# Fitting a nanobody to an FMN reductase-like protein

The surface this binder covers is built mostly from loops, with exposed aromatic rings and prolines lying among positively charged arginines. It belongs to an NADPH-dependent FMN reductase-like domain-containing protein from Actinomycetes.

Target sequence: MEILGIAGSLRAQSFNRRLLAAARHELPEDARLVVWDGLAAVPPFDEDAEDGPVPPAVAGLREAIGSATALLIATPEYNGSLPGQLKNALDWASRPHGAGVLTGKPVAVVGASPSPNGAALAQGDLLRVLATAGASVVGGPVAVGQAFRRFDEHDRLLDHDLREALGGVLAELVGRVVA

The binder is a 126-residue nanobody whose binding loops are CDR1, CDR2 and CDR3.

Starting sequence: EVQLVESGGGLVQPGGSLRLSCAASGRGFRIPDMAWYRQAPGKGRELVAGIDDGGSTDYADSVKGRFTISRDNAKNTLYLQMNSLRPEDTAVYYCAALVVDLSVVGPSEDDFTEYWGQGTLVTVSS

Predicted starting complex, target first:
Amino acid sequence: MEILGIAGSLRAQSFNRRLLAAARHELPEDARLVVWDGLAAVPPFDEDAEDGPVPPAVAGLREAIGSATALLIATPEYNGSLPGQLKNALDWASRPHGAGVLTGKPVAVVGASPSPNGAALAQGDLLRVLATAGASVVGGPVAVGQAFRRFDEHDRLLDHDLREALGGVLAELVGRVVA
Amino acid sequence: EVQLVESGGGLVQPGGSLRLSCAASGRGFRIPDMAWYRQAPGKGRELVAGIDDGGSTDYADSVKGRFTISRDNAKNTLYLQMNSLRPEDTAVYYCAALVVDLSVVGPSEDDFTEYWGQGTLVTVSS
């Protein structure tokens, strides 16, 4: 079984990429997490562009989501919400309305930030966006606050309560798709 | 650029005390979070204690009650008071800081940079 991971930050060494790496450590042996790296290349959503050629990054995004059994999104918090680039990618992935690759897709949301709130506001907005786009939200939020000091050198979460919360979200995500 | 310099390491007997310091040099930055890590020979690096700029602290279970982390925000200096030292506390101790430019208001994750010191050796031996 394959779970697609998307980090909302464009940085290669973001806390949310580290959180996806931590999630990989918590998966059962028969599940794999594959991180999608194309977020930066997704062009601005434009309804006029929908009738034209599909931009390559949008096609890649839709193929990655469509072929994955489930989706795990790890979001930072920019200005109290999810990053605009992440929202933009979801706008593309939600189309066509009612028939996009997000429709019925099992999804879970986690987040990490340097502040104590662990991207909680961004995760709340992202959960609402995903539900409105027709995804099957099965897990989250998990708020990893003060993320600077939450990971070991192998990207495992150091805090037992956070590991348990992350493990619980992953178990829900895997349990939904194994049945 | 920010440089972190640790000091205060050395050889100490079991039951003894040491105080580590870490000075952050440079201008034009804030340090929202700082931490001490340690790495014993043949082991992974582990968090010892952390402290944010509001004074909120965390400690590894193995050091609670024996170690005290503190910081002087005006001097950008981090401290670790280590009491009741044990042989298993022997390690290289590293200072780490999460830094952001003073001009950034409402920073996002991308505005932070991690800096690490070179480490200071603490040996606890009879």

Numbering runs sequentially along each chain and follows no antibody scheme. All structures and binding effects described here are computed, not measured. Each design modifies the template, meaning the best sequence so far, and its substitutions carry forward only if it improves on that template.

## Design 1: Ile51Leu, Asp58Ser, Ala97Asp

In CDR2, Asp58 forms salt bridges with target Arg149 and Arg150, and Ile51 grazes Arg149. Ala97 of CDR3 just reaches target Phe148. In this variant, predicted binding is far weaker than in the template. No reliable bound structure emerges, but losing the acid beside the arginines is a plausible cause.

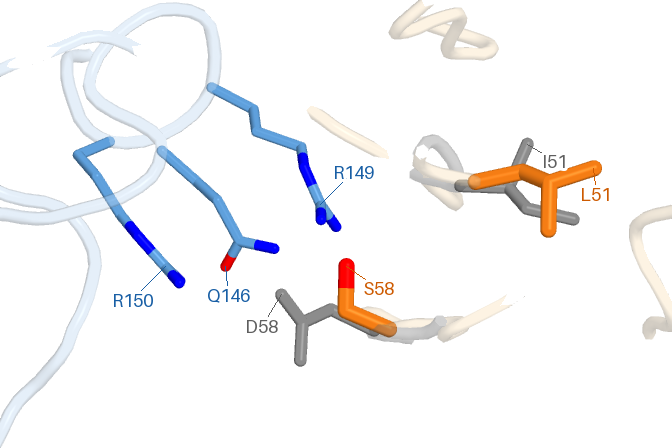
Asp58Ser and Ile51Leu overlaid on the template's pose, with old side chains gray, new ones orange, and target Gln146, Arg149 and Arg150 blue. The close-ups each come from a single predicted structure, whose polar contacts are dashed; the text goes by what most predictions agree on, which may be fewer bonds.

## Design 2: Asp33Glu, Ala35Tyr, Ala97Val

Asp33 of CDR1 rests against target Phe148 and pairs with the charge of Arg149, while both alanines brush Phe148. Carrying these substitutions, the binder is expected to attach far less firmly. Its placement becomes uncertain, perhaps because the larger side chains crowd the same ring.

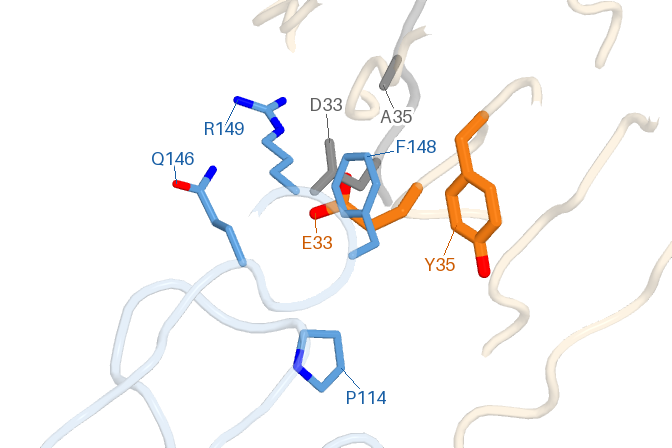
Asp33Glu and Ala35Tyr near target Phe148 and Arg149.

## Design 3: Gly50Ala, Asp58Glu, Ala97Ser

The backbone of Gly50 in CDR2 hydrogen-bonds to target Arg149, Asp58 pairs with Arg149 and Arg150, and Ala97 skims Phe148. The predicted result is a loss of binding relative to the template. Glu58 keeps the salt bridges and Ser97 stays marginal, whereas Ala50 trades the hydrogen bond for packing, which may be the cost.

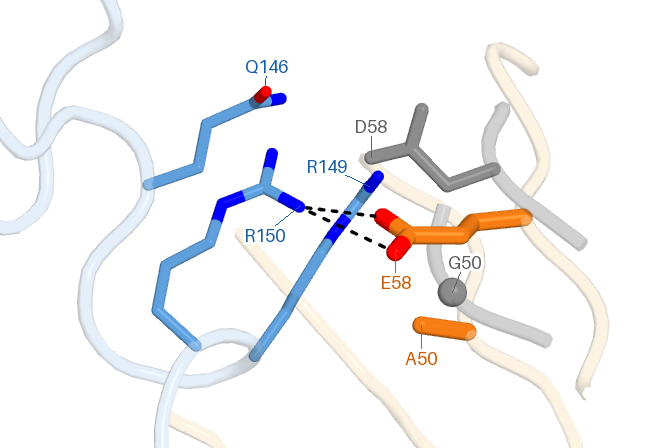
Asp58Glu and Gly50Ala beside target Arg149 and Arg150.

## Design 4: Asp52Leu, Ala96Ile

Asp52 of CDR2 hydrogen-bonds to target Gln146, and Ala96 of CDR3 lies against target Phe148. In the prediction, this mutant looks like a large step backward. The complex cannot be modelled with confidence. Leucine's side chain cannot hydrogen-bond and isoleucine needs more room than alanine, so either could be responsible.

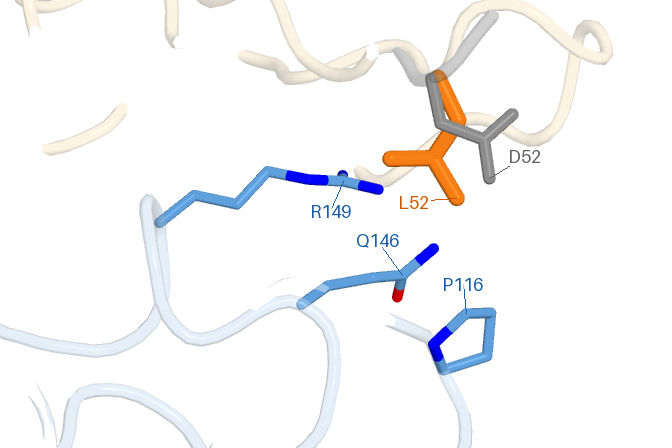
Asp52Leu overlaid on the template's pose, near target Pro116, Gln146 and Arg149.

## Design 5: Asp33Glu, Leu98Tyr, Ser108Asp

Asp33 pairs with target Arg149. In CDR3, Leu98 nestles among target Phe15, Pro114 and Phe148, and Ser108 meets target Tyr78. The variant's modelled bond with the target is weaker than the template's. Glu33 keeps the salt bridge and Asp108 still meets Tyr78, but Tyr98 retains only Phe148, suggesting that leucine fits this hydrophobic patch better.

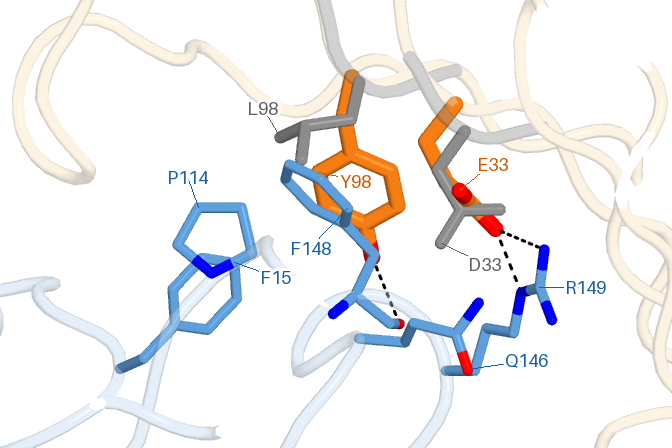
Asp33Glu and Leu98Tyr with target Phe15, Pro114, Phe148 and Arg149.

## Design 6: Thr57Trp, Ala96His

Thr57 of CDR2 lightly touches target Arg149, and Ala96 sits against target Phe148. With these substitutions, the binder is predicted to hold much less firmly. No dependable arrangement results. As with isoleucine, bulk at position 96 may be to blame, although the tryptophan could also interfere.

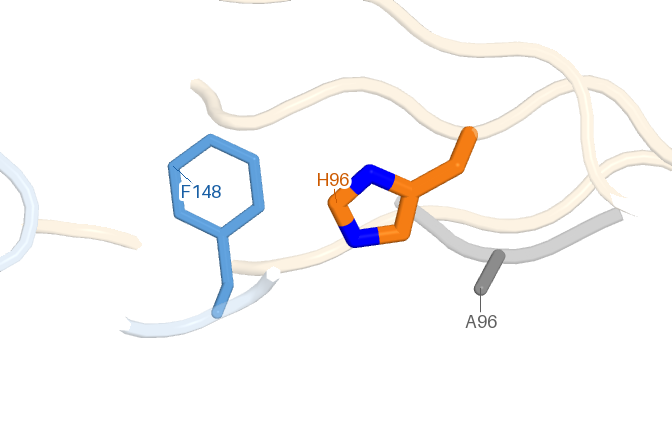
Ala96His beside target Phe148.

## Design 7: Asp58Glu, Glu114Ala

Asp58 pairs with target Arg149 and Arg150, while Glu114 of CDR3 pairs with target Arg18 and touches Phe148. Computed binding comes out near parity with the template, which is retained. Glu58 preserves its salt bridges. Ala114 still touches Phe148 but gives up Arg18, so that pairing seems dispensable.

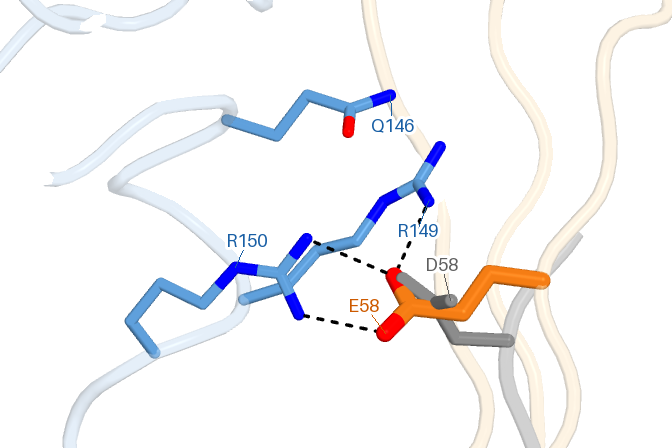
Asp58Glu facing target Arg149 and Arg150.

## Design 8: Asp33Glu, Ser108Thr

Asp33 lies against target Phe148 and Arg149, and Ser108 against target Tyr78. As modelled, this mutant looks like a step backward. Thr108 maintains its contact, and Glu33 keeps the salt bridge but no longer packs against Arg149. Binder Ala96 also parts from target Phe148, and Leu98 from target Pro114, hinting that the longer acid disturbs the nearby fit.

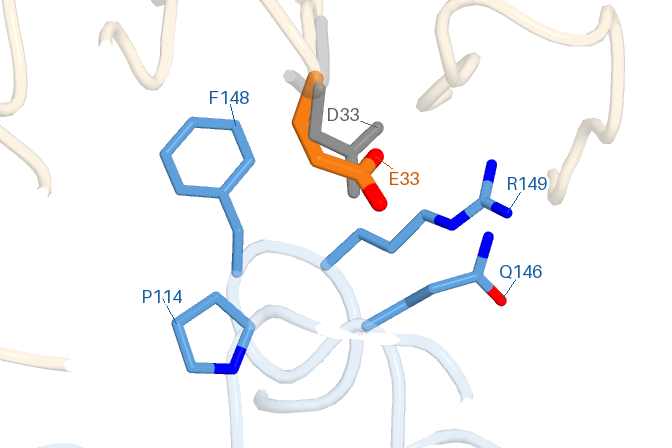
Asp33Glu near target Pro114, Phe148 and Arg149.

## Design 9: Asp33Val, Thr57Gln

Asp33 offers its charge to target Arg149, which Thr57 only skims. In this variant, the predicted bond is much weaker than in the template. The binder finds no convincing position, possibly because valine cannot form the salt bridge.

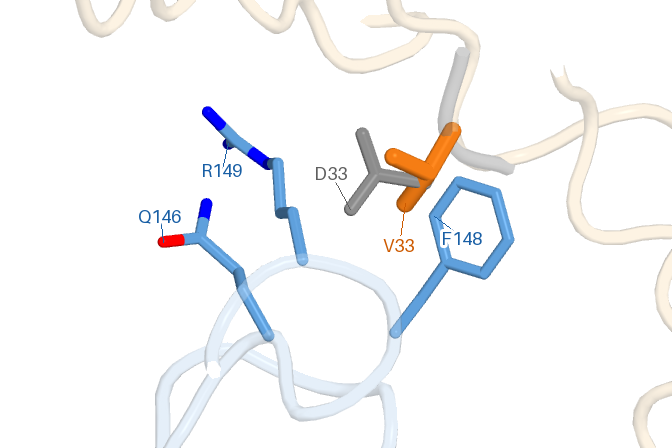
Asp33Val overlaid on the template's pose, with target Gln146, Phe148 and Arg149.

## Design 10: Gly50Gln, Glu109Ala

Gly50 hydrogen-bonds to target Arg149. Glu109 of CDR3 lies against target Ser14, Phe15 and Pro76 and hydrogen-bonds with Arg11, Phe15 and Asn16. Carrying both substitutions, the binder is expected to attach far less firmly. Its new contacts cannot be trusted, but both crowding at position 50 and the loss of the glutamate's polar network are reasonable suspects.

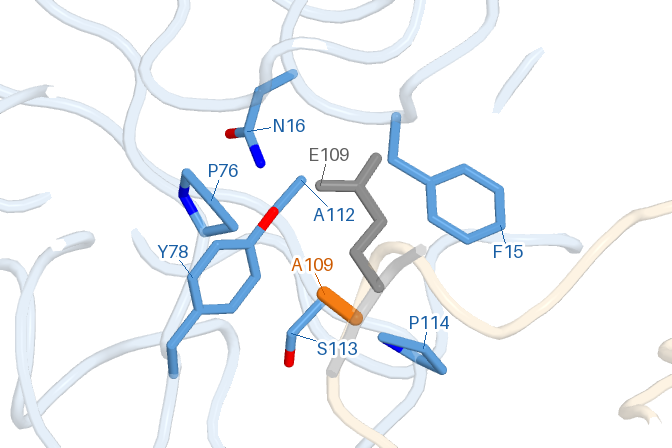
Glu109Ala among target Phe15, Asn16 and Pro76.

## Design 11: Ile51Asp, Glu109Val

Ile51 hardly reaches target Arg149, whereas Glu109 hydrogen-bonds around target Phe15 and Asn16. The computed result is a loss of binding relative to the template. Asp51 remains peripheral, and Val109 settles against target Ser113 and Pro114 without hydrogen bonds. Packing alone probably cannot replace them.

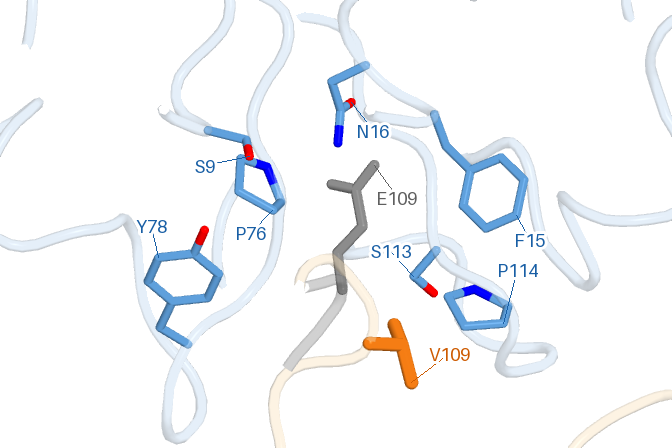
Glu109Val with target Phe15, Asn16, Ser113 and Pro114.

## Design 12: Gly50Glu, Ser56Gln

In CDR2, Gly50 bonds through its backbone to target Arg149, and Ser56 brushes target Gln146 and Arg149. The prediction makes this mutant look like a major step backward. No credible complex appears, despite the added acid near arginines. Every design replacing Gly50 has fared worse, suggesting little room there.

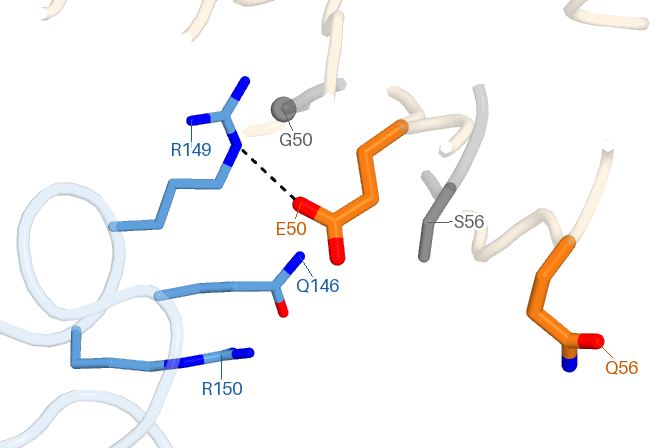
Gly50Glu and Ser56Gln near target Gln146, Arg149 and Arg150.

## Design 13: Asp33Tyr, Asp58Glu

Both aspartates form salt bridges to target Arg149, and Asp58 also reaches Arg150. Modelled binding in this variant is far weaker than in the template. The bound geometry is unresolved. Since Asp58Glu was tolerated in Design 7, the bulky, uncharged Tyr33 is the likelier cause.

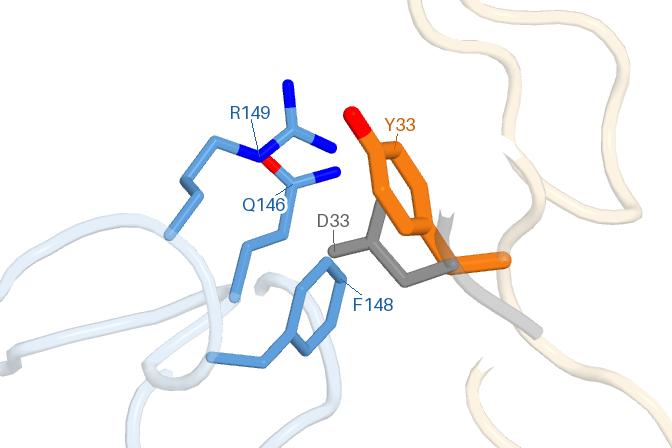
Asp33Tyr beside target Gln146, Phe148 and Arg149.

## Design 14: Val104Ile, Glu109Asp, Phe112Trp

Within CDR3, Val104 has no lasting target contact, Glu109 bonds to target Arg11, Phe15 and Asn16, and Phe112 touches target Pro114 while its backbone bonds to Arg11. With these substitutions, the binder is predicted to attach more firmly, and it becomes the template.

The shorter Asp109 changes partners, hydrogen-bonding to target Ser113 and the backbone of Glu77 while lying against Pro76 and Pro114. Trp112 keeps the backbone bond and lays its larger ring against target Arg11 and Phe15. Ile104 still has no steady partner, so the gain probably comes from position 109, 112 or both. It comes even though binder Asp110 loses its salt bridge to Arg11 and Gly50 its bond to Arg149.

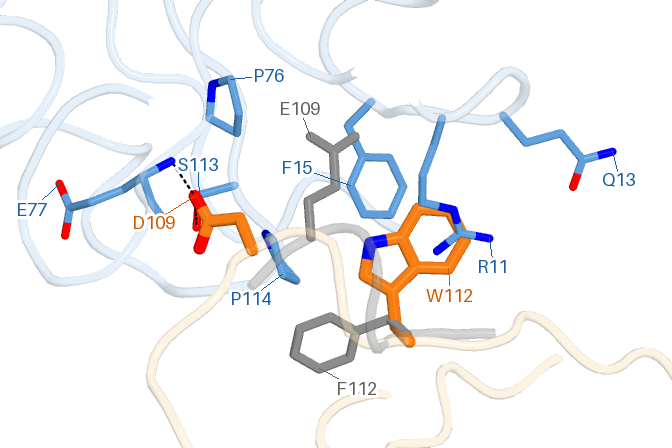
Glu109Asp and Phe112Trp among target Arg11, Phe15, Glu77 and Ser113.

## Design 15: Gly106Gln, Ser108Thr

In the new template's CDR3, Gly106 has no stable contact, and Ser108 only grazes target Glu77 and Tyr78. The predicted result is a gain in binding, and both substitutions are kept.

Thr108 packs against target Tyr78, perhaps helped by its extra methyl group, while Gln106 just reaches target Asn79. Ser108Thr was also part of the poorer Design 8, where the accompanying Asp33Glu or the earlier loop sequence may account for the difference.

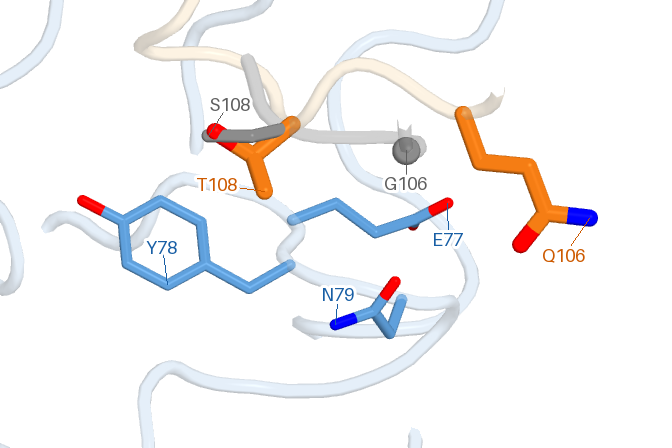
Ser108Thr and Gly106Gln beside target Glu77, Tyr78 and Asn79.

## Design 16: Asp33Ala, Thr108Gly

Asp33 engages target Phe148 and Arg149, and Thr108 leans on target Tyr78. As computed, this mutant looks like a large step backward. It has no trustworthy bound position, plausibly because it sheds a charge at one patch and a packing side chain at another.

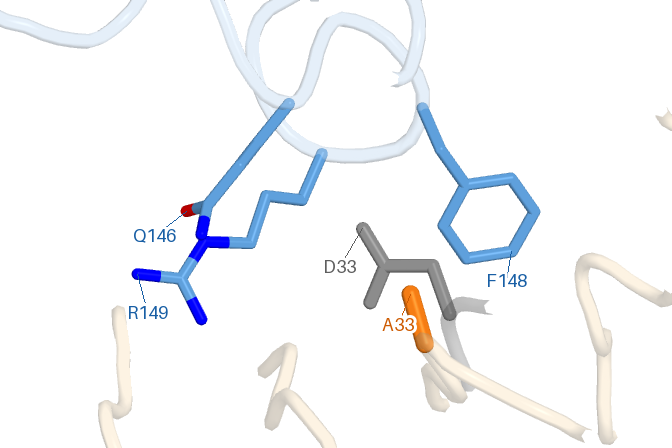
Asp33Ala near target Gln146, Phe148 and Arg149.

## Design 17: Pro32Lys, Val105Asp

Neither Pro32 in CDR1 nor Val105 in CDR3 touches the target consistently. In this variant, the predicted bond is stronger than in the template, and both substitutions carry forward.

Lys32 reaches target Ser115, and binder Trp112 now also meets target Gln13. The lysine's reach may help. Asp105 has no steady partner, so the contacts do not explain any part it plays.

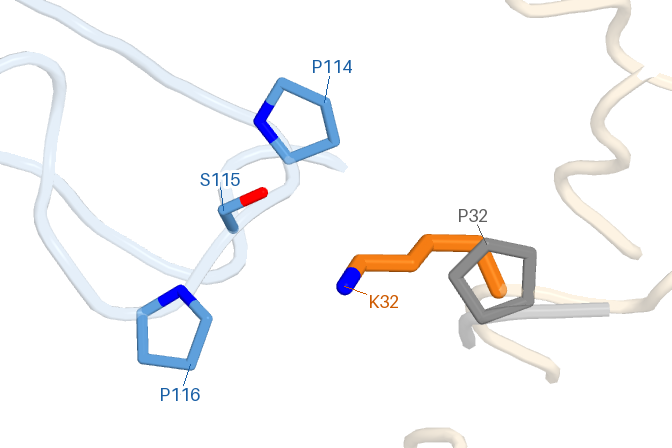
Pro32Lys beside target Pro114, Ser115 and Pro116.

## What this target asks of a binder

Design 17 is the best overall, combining Pro32Lys, Val104Ile, Val105Asp, Gly106Gln, Ser108Thr, Glu109Asp and Phe112Trp. Its interface is modelled confidently, and its predicted binding is far better than that of the starting design.

Final sequence: EVQLVESGGGLVQPGGSLRLSCAASGRGFRIKDMAWYRQAPGKGRELVAGIDDGGSTDYADSVKGRFTISRDNAKNTLYLQMNSLRPEDTAVYYCAALVVDLSIDQPTDDDWTEYWGQGTLVTVSS

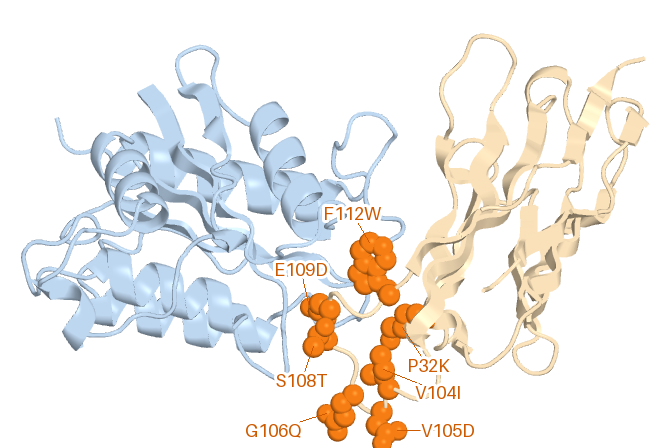
The final complex, with the target pale blue, the binder pale orange and side chains that differ from the start as orange spheres.

Around target Arg149 and Arg150, the predictions favor binder acids: aspartate specifically at 33, and aspartate or glutamate at 58, with Asp52 bonding to nearby target Gln146. They favor leucine at 98 against the hydrophobic patch of target Phe15, Pro114 and Phe148, and possibly lysine at 32 beside target Ser115.

Further along CDR3, they favor threonine at 108 against target Tyr78, a short hydrogen-bonding acid at 109 beside target Glu77 and Ser113, and tryptophan at 112 across target Arg11, Gln13 and Phe15. Binder Asp110, never varied, bonds to target Ser9, Arg11 and Tyr78.

The predictions argue against replacing binder Asp33, enlarging Gly50 or Ala96, and making position 109 nonpolar. Because every design changes several residues together, each of these preferences remains an inference.